The starting design is a 75-residue minibinder that lays two helices against an Rrf2 family transcriptional regulator from unclassified Chloroflexota. Every structure here is a computed model, and every statement about binding rests on a prediction rather than a measurement.

Target: MRISTKGEYGIRAMLDLAHHYGEGYIQSSDIAERHQIPENYLCQLLITLRKAGLIRSRRGPQGGHMLSRPPEQISMAAVVIALEGPVAPMSCAQEGIVHDCHLGEACAVREVWLQITEATEKILEETSFRSLLQREKEGLAIRN

Starting design: DDLDVDEEDSDEEWATGDRQREERMAPVANLTGGDAERLRREAMQAFIDEYNEWFKPVKKRHEARKAERRARRAQ

In silico complex, binder last:
């Protein structure tokens, strides 16, 4: 599975907001500088995340963005789905899609892709932004 | 209130960013050696500068559409 630039940057932005949860609204320019994201790309990302209910935004010079709820209540799955859509390695593994497979072994191959999809969804659903922050702290502690 | 309704423009903006990033990063992505990290950082900054410059007329168009939409709602 390969994640797009949109997904990668969106996860970085959400992780940054999780780091600053409780500090009020965070400006997009600060996020962009910290994570080497083009600010204009980031601004469009943040609109998508707001529409999905994952962040709150406030206009004006003192405005910015913040998580809509605590990091432990936001899963990595919610962010990936908002930015990438349903998780599936192939179109035939997506729910509700009638597929005409050219392999002649459609049922067996499709079953494997469905298992991969379910496993991926489970991992993403079980990974909160709180747990991502904790993993990051442990990684920094190991390197220091 | 929801202020954005032109999602087709967003698809082109995503695609342009993906292409620009890939073009800048592909030559340096798998480099090794003492300069590899520096070269990747420089390529990433070049991508950032390129995307922001490309986006200027797009941003102007977005702001014009928002202002026009707000003016219509005030009538």
């Amino acid at each position: 599975m390969r994640i797009s630039t949109k997904g990668e940057y969106g996860i970085r932005a959400m992780l940054d907001l999780a780091h600053h949860y409780g500090e009020g609204y965070i400006q997009s320019s600060d996020i962009a500088e910290r994570h080497q994201i083009p600010e204009n790309y980031l601004c469009q990302l943040l609109i998508t995340l707001r529409k999905a209910g994952l962040i709150r935004s406030r206009r004006g010079p003192q405005g910015g963005h913040m998580l809509s709820r605590p990091p432990e209540q936001i899963s990595m799955a919610a962010v990936v789905i908002a930015l990438e859509g349903p998780v599936a390695p192939m179109s035939c593994a997506q729910e509700g899609i009638v597929h005409d497979c050219h392999l002649g072994e459609a049922c067996a191959v499709r079953e494997v892709w469905l298992q991969i999809t379910e496993a991926t969804e489970k991992i993403l659903e079980e990974t909160s932004f709180r747990s991502l922050l904790q993993r990051e702290k442990e990684g920094l502690a190991i390197r220091n | 209130d929801d202020l954005d309704v032109d999602e087709e423009d967003s698809d082109e903006e995503w695609a342009t960013g993906d292409r620009q990033r890939e073009e800048r990063m592909a030559p340096v992505a798998n480099l090794t050696g003492g300069d590899a990290e520096r070269l990747r950082r420089e390529a990433m900054q070049a991508f950032i500068d390129e995307y922001n410059e490309w986006f200027k007329p797009v941003k102007k168009r977005h702001e014009a559409r928002k202002a026009e939409r707000r003016a219509r709602r005030a009538q």

From the binder's first helix, Trp14 rests against target Lys6, Tyr41, Gln44 and Leu45, while Asp18 and Arg21 hydrogen-bond to target Thr5. From the second helix, Met44, Phe47, Ile48, Tyr51, Asn52 and Phe55 cover the target's loop at Gln36 and Pro38 and the start of the following helix. Each step makes one or more replacements in the parent, the best design up to that point.

## Step 1: Arg21Gln

Computationally, the binder carrying Arg21Gln binds far less well than the parent. On the first helix, Arg21 lies against target Thr5 and Tyr9, hydrogen-bonds to Thr5 and forms a salt bridge with target Glu8, despite the like charge of target Arg12 nearby. The shorter, neutral glutamine cannot form that salt bridge, which may matter, but the variant yields no reliable binding geometry to inspect.

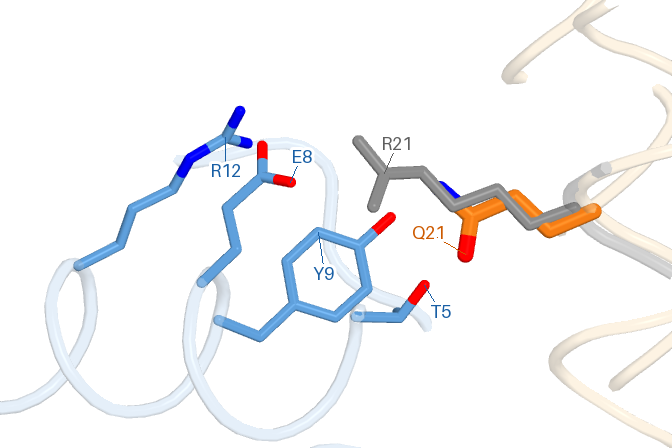
Arg21Gln overlaid on the parent's pose near target Thr5, Glu8, Tyr9 and Arg12, with the old side chain in gray, the new in orange and target residues in blue. Only one of the repeated predictions is pictured each time, with dashes for its possible hydrogen bonds; the text goes by what most predictions agree on, which may be fewer bonds.

## Step 2: Trp14Phe

When Trp14Phe is introduced, predicted binding improves. The smaller ring meets the same target residues, Lys6, Tyr41, Gln44 and Leu45, so either aromatic seems to suit this largely nonpolar surface. Binder Asp18 also moves its hydrogen bond from target Thr5 to Tyr41, though the contacts do not clearly explain the gain. This variant becomes the parent.

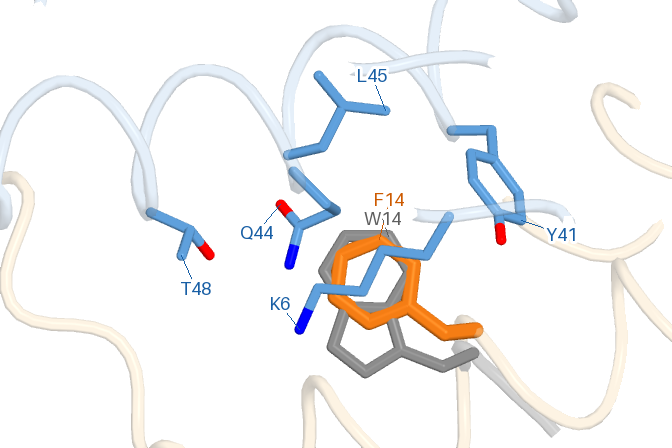
Trp14Phe with target Lys6, Tyr41, Gln44, Leu45 and Thr48.

## Step 3: Glu13Gln and Ile48Gln

With Glu13Gln and Ile48Gln together, the binder's predicted affinity falls. On the first helix, Glu13 hydrogen-bonds to target Gln44, whereas Gln13 only grazes it and Tyr41. On the second, Gln48 keeps isoleucine's contacts with target Gln36 and Pro38 and adds Ile37, but places a polar amide against proline's nonpolar ring. Binder Asn52 also loses its hydrogen bond to the target Asn40 backbone. Either replacement could be responsible, and neither is kept.

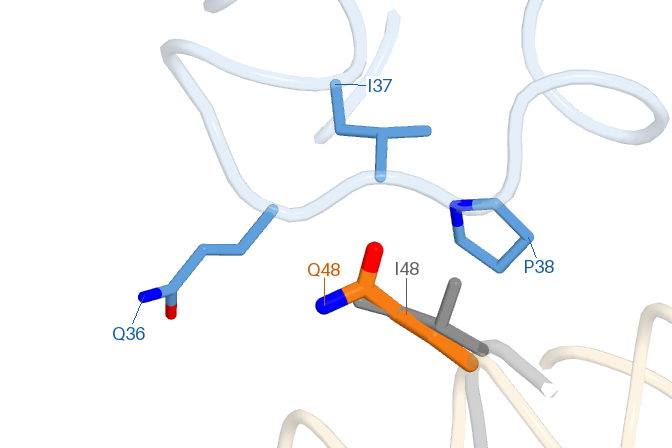
Ile48Gln with target Gln36, Ile37 and Pro38.

## Step 4: Leu3Ile and Tyr51Asp

Once Leu3Ile and Tyr51Asp are introduced, the design is predicted to be a much weaker binder. In the parent, Leu3 in the N-terminal loop touches target Arg50, and Tyr51 on the second helix covers target Pro38, Asn40 and Tyr41. The variant cannot be placed with confidence. Exchanging a broad ring for a short, charged group is the more drastic change and the likelier cause, although the pair is not separated. Both are discarded.

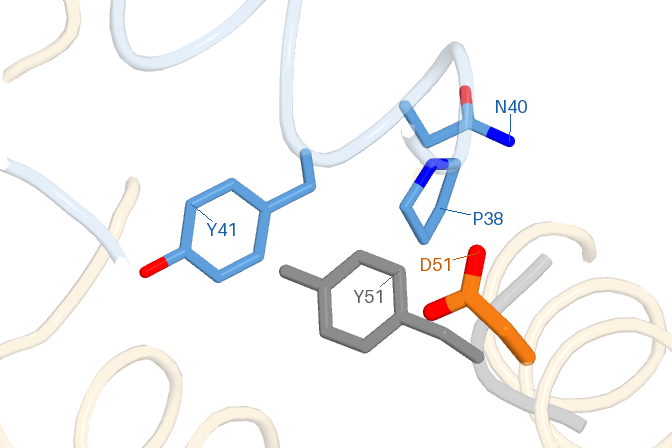
Tyr51Asp overlaid on the parent's pose near target Pro38, Asn40 and Tyr41.

## Step 5: Asp9Asn

Computationally, the binder carrying Asp9Asn compares favorably with the parent. Asp9, in the N-terminal loop, has no persistent partner. Asn9 settles against target Gln44 and hydrogen-bonds to its backbone and to target Thr48, while the backbone of binder Glu7 gains a hydrogen bond to target Lys51. An uncharged amide, able to donate as well as accept hydrogen bonds, plausibly helps the loop lie along this target helix. Asn9 is carried forward.

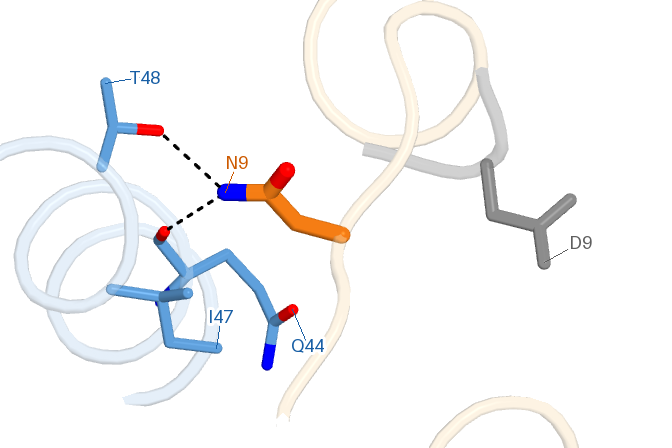
Asp9Asn with target Gln44, Ile47 and Thr48, the parent overlaid on the new pose.

## Step 6: Leu3Glu

When Leu3Glu is introduced, modelled binding holds steady. Leu3 lies against target Arg50, Ser57 and Arg59; Glu3 engages only Arg50, adding a salt bridge and a backbone hydrogen bond. Binder Asp6 takes over contacts with target Ile47 and Lys51 from Glu7 and also pairs with Arg50, while binder Asn9 loses its bond to the target Gln44 backbone. Gains and losses appear to cancel, and the parent stays.

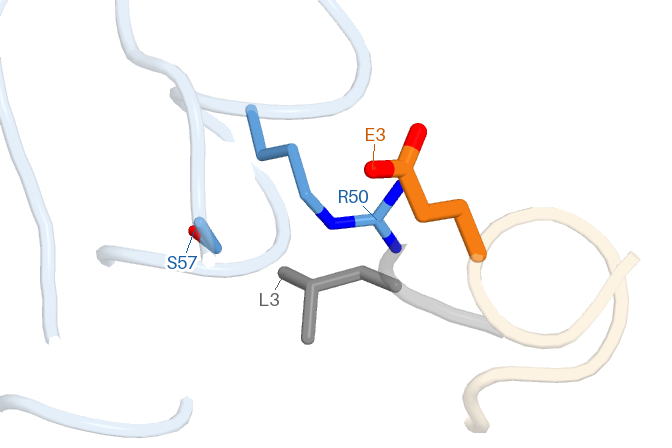
Leu3Glu with target Arg50 and Ser57, the parent overlaid on the new pose.

## Step 7: Arg21Lys

With Arg21Lys, predicted affinity falls sharply, and no dependable pose emerges. In this parent, Arg21 hydrogen-bonds to target Thr5 and Tyr9 and pairs with target Glu8. Lysine keeps the charge, so charge alone seems insufficient in this setting, where arginine's flat guanidinium group may help by bridging several partners. Arg21 is retained.

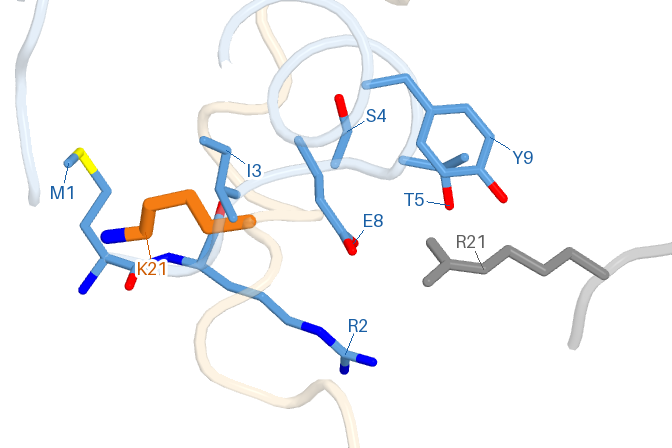
Arg21Lys overlaid on the parent's pose near target residues including Thr5, Glu8 and Tyr9.

## Step 8: Asp4Asn and Glu13His

Once Asp4Asn and Glu13His are introduced, the binder is predicted to be neither tighter nor weaker. Loop residue Asp4 only brushes target Arg50 and Arg59, and Asn4 has no lasting contact. His13 packs against and hydrogen-bonds to target Gln44, which Glu13 scarcely reaches in this parent. Binder Asn9 loses its hold on that same glutamine, however, so one partner may simply displace another. Neither replacement is adopted.

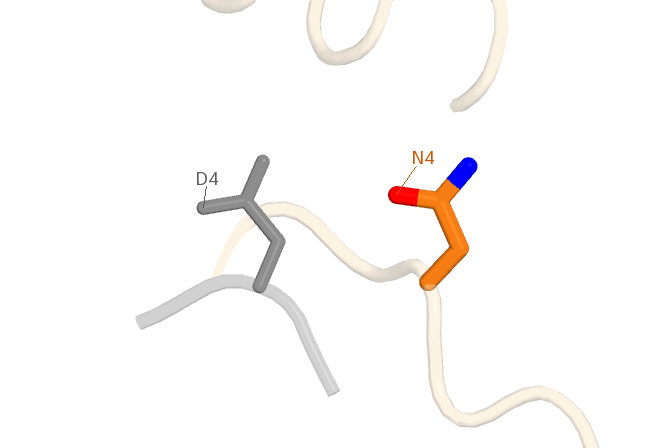
Asp4Asn, with the parent overlaid on the new pose and no target residue near enough to draw.

## Step 9: Phe14Trp and Phe47Trp

Computationally, the binder carrying Phe14Trp and Phe47Trp binds better than the parent. The restored Trp14 has the same partners as Phe14. On the second helix, Trp47 keeps phenylalanine's contacts with target Tyr9 and Pro38 and extends to Tyr41. In the loop, binder Asp6 replaces Glu7 at target Ile47 and Lys51 and forms a salt bridge with Arg50. The larger ring at position 47 offers a plausible explanation, since tryptophan at 14 was earlier the less favored residue, but it is not tested alone. Both tryptophans enter the parent.

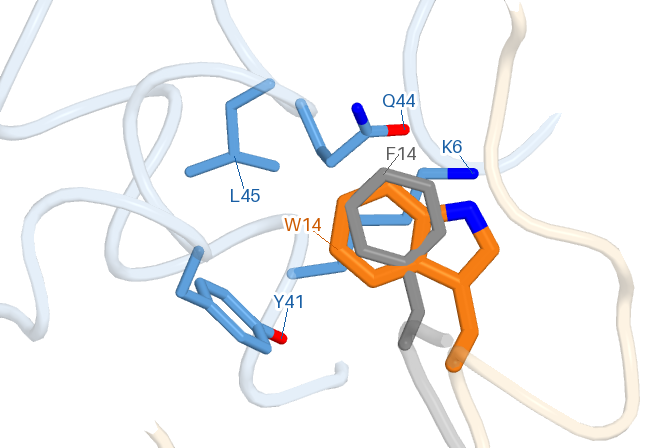
Phe14Trp with target Lys6, Tyr41, Gln44 and Leu45.

## Step 10: Phe55Leu and His62Arg

When Phe55Leu and His62Arg are introduced on the second helix, predicted binding declines. Phe55 spans target Asn40 and Gln44, but Leu55 reaches only Asn40. Position 62 makes just glancing contact with target Gln44 as either residue. Binder Asp6 also loses its contacts with target Ile47, Arg50 and Lys51. The decline cannot be assigned to one replacement, and the parent is unchanged.

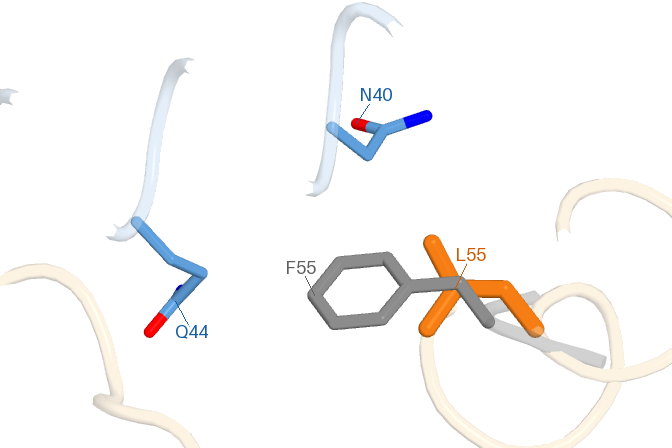
Phe55Leu with target Asn40 and Gln44.

## Step 11: Phe55Tyr

With Phe55Tyr, computed affinity stays level. Like leucine, tyrosine touches target Asn40 but not Gln44, so losing that contact need not be costly in itself. Elsewhere, binder Arg21 regains its salt bridge with target Glu8, while hydrogen bonds to target Asn40, Thr48 and Lys51 disappear. The added hydroxyl brings no evident benefit, and Phe55 remains.

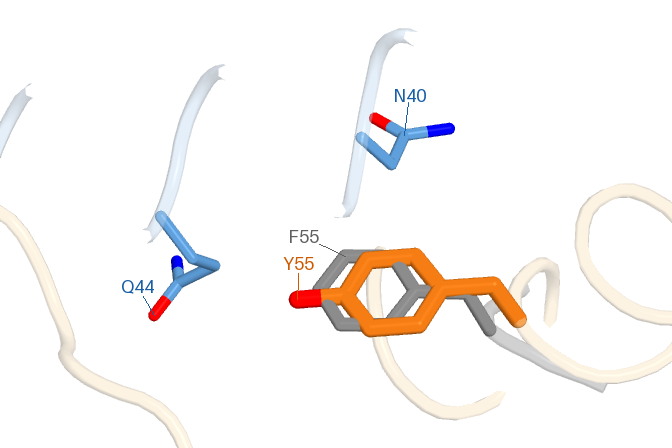
Phe55Tyr with target Asn40 and Gln44.

## Step 12: Asn9Phe

Once Asn9Phe is introduced, the design becomes a weaker binder in the prediction. Both residues lie against target Gln44 and hydrogen-bond to it through their own backbone. The losses fall on their neighbors: binder Glu7 gives up its backbone bond to target Gln44, and binder Glu8 its packing against target Ile47 and salt bridge with Lys51. The bulky ring may unsettle the loop, and Asn9 is kept.

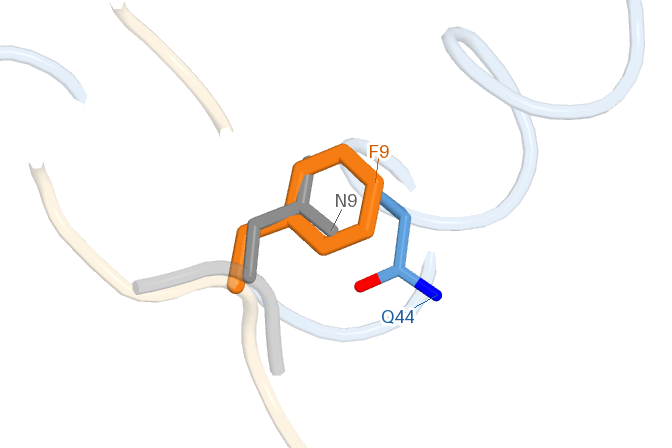
Asn9Phe with target Gln44.

## Step 13: Lys66Arg

Computationally, the binder carrying Lys66Arg binds comparably to the parent. Lys66, late in the second helix, has no regular target partner. Arg66 comes near the like charge of target Arg59 without apparent penalty, perhaps because the position is peripheral. The replacement is not taken up.

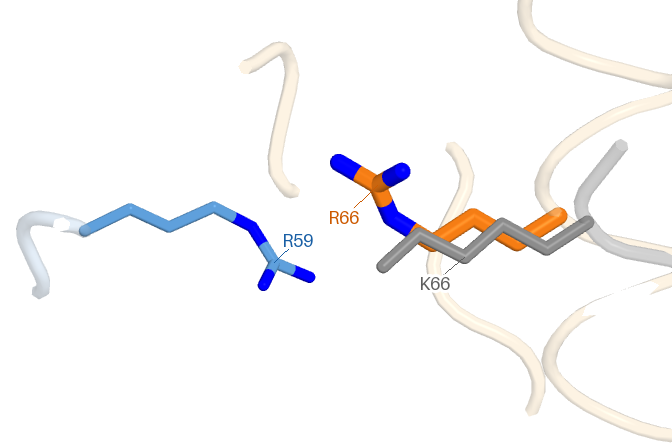
Lys66Arg with target Arg59.

## Step 14: Met44Gln

When Met44Gln is introduced, predicted binding is essentially unchanged. Binder Met44 packs against target Gln36, whereas the new glutamine hydrogen-bonds to that residue's backbone and to target Tyr9. Binder Arg21 also regains its interactions with target Thr5 and Glu8. Polar bonding seems to substitute evenly for nonpolar contact here, and the parent keeps methionine.

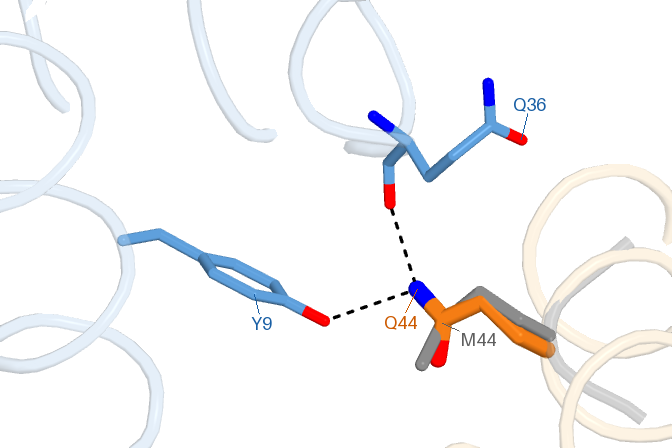
Met44Gln with target Tyr9 and Gln36.

## Step 15: Phe55Tyr and Lys66Arg

With Phe55Tyr and Lys66Arg combined, predicted affinity holds steady. Tyr55 again keeps target Asn40 and loses Gln44, with the same shifts elsewhere as in step 11, and the formerly unengaged position 66 approaches target Arg59. These individually neutral replacements show no sign of cooperating, and the parent stands.

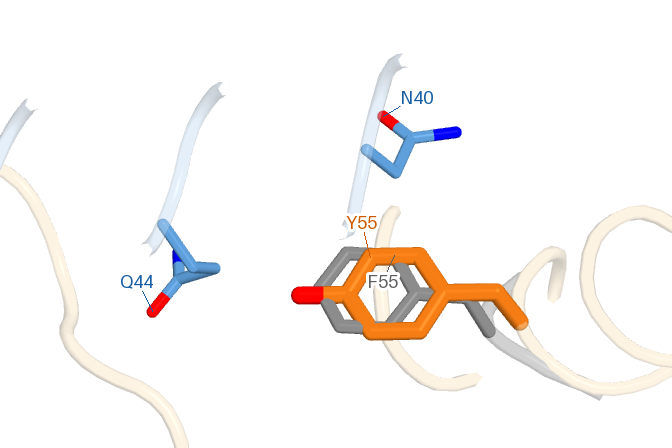
Phe55Tyr with target Asn40 and Gln44.

## Step 16: Leu3Glu and Lys66Arg

Once Leu3Glu and Lys66Arg are introduced, the modelled binder is about as tight as the parent. Glu3 preserves leucine's backbone hydrogen bond to target Arg50 and trades contact with target Arg59 for packing and a salt bridge at Arg50. Arg66 again nears target Arg59, and binder Met44 leaves target Gln36. An exposed salt bridge competes with water, which may limit its value. Neither replacement is retained.

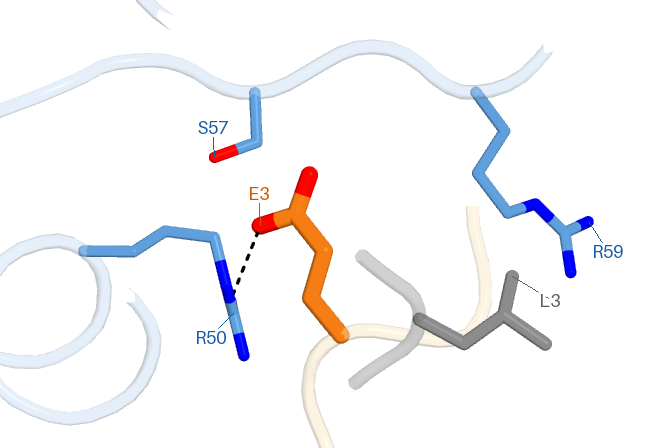
Leu3Glu with target Arg50, Ser57 and Arg59.

## Step 17: Tyr51Lys

Computationally, the binder carrying Tyr51Lys compares very unfavorably with the parent. The new lysine still touches target Pro38 and Tyr41, even hydrogen-bonding to the latter, but loses tyrosine's contact with Asn40. The pose shifts: binder Asp6 leaves target Ile47, Arg50 and Lys51, and binder Asp2 finds target Ser28. A flexible, charged chain probably cannot seat the helix as a flat ring does, consistent with step 4. Tyr51 stays.

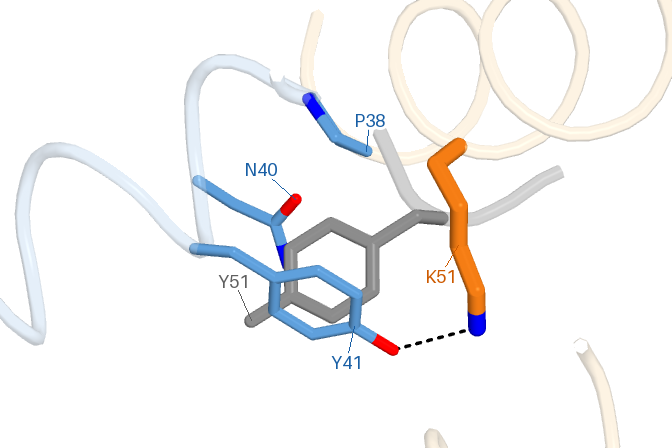
Tyr51Lys with target Pro38, Asn40 and Tyr41.

## Step 18: Arg21Lys and Met44Gln

When Arg21Lys and Met44Gln are introduced together, predicted binding holds steady. Lys21 keeps arginine's hydrogen bond to target Tyr9 but not its packing against Thr5 and Tyr9. The binder's new glutamine again exchanges packing at target Gln36 for hydrogen bonds to its backbone and to Tyr9. Unlike in step 7, lysine is tolerated; the glutamine, the tryptophans added since, or both may compensate. The parent is retained.

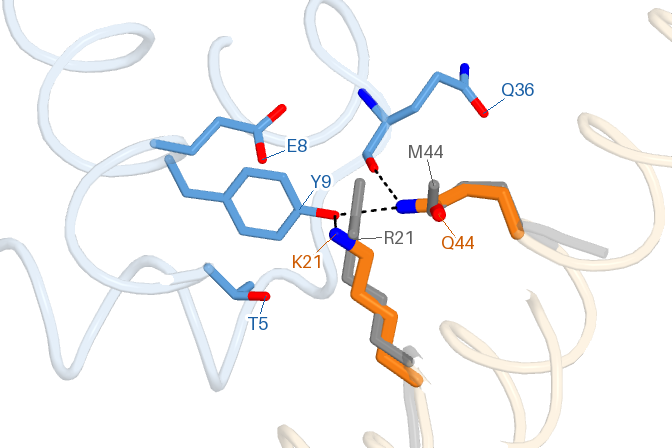
Arg21Lys and Met44Gln with target Thr5, Glu8, Tyr9 and Gln36.

## The resulting design

The best design overall comes from step 9 and differs from the start only by Asp9Asn and Phe47Trp. It is predicted to bind far better than the start, with a confidently modelled interface.

Final design: DDLDVDEENSDEEWATGDRQREERMAPVANLTGGDAERLRREAMQAWIDEYNEWFKPVKKRHEARKAERRARRAQ

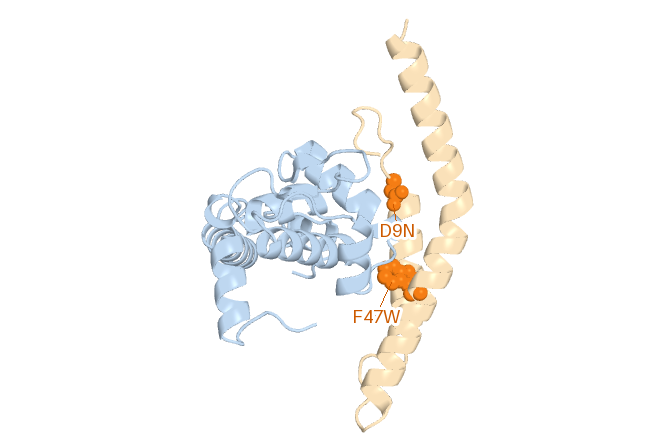
The final complex, with the target in pale blue, the binder in pale orange and side chains that differ from the start as orange spheres.

The predictions favor an aromatic core around target Pro38 and Tyr41. Binder position 14 takes phenylalanine or tryptophan, position 47 carries tryptophan in the best design, and Tyr51 covers target Pro38, Asn40 and Tyr41. Position 55 accepts phenylalanine or tyrosine against target Asn40. Nonpolar Ile48 and aromatic position 55 are prudent to keep, although the evidence against glutamine and leucine there comes only from paired replacements. Arginine is the safest choice at position 21, beside target Thr5, Glu8 and Tyr9.

In the binder's N-terminal loop, the predictions prefer a small, neutral, polar residue at position 9 beside target Gln44, with acidic neighbors facing target Arg50 and Lys51. Positions 3, 44 and 66 tolerate the changes tried without gain, even where these add salt bridges or hydrogen bonds. The models argue against a charged side chain at position 51, aspartate or a bulky ring at position 9, and replacing Arg21 without support elsewhere in the interface.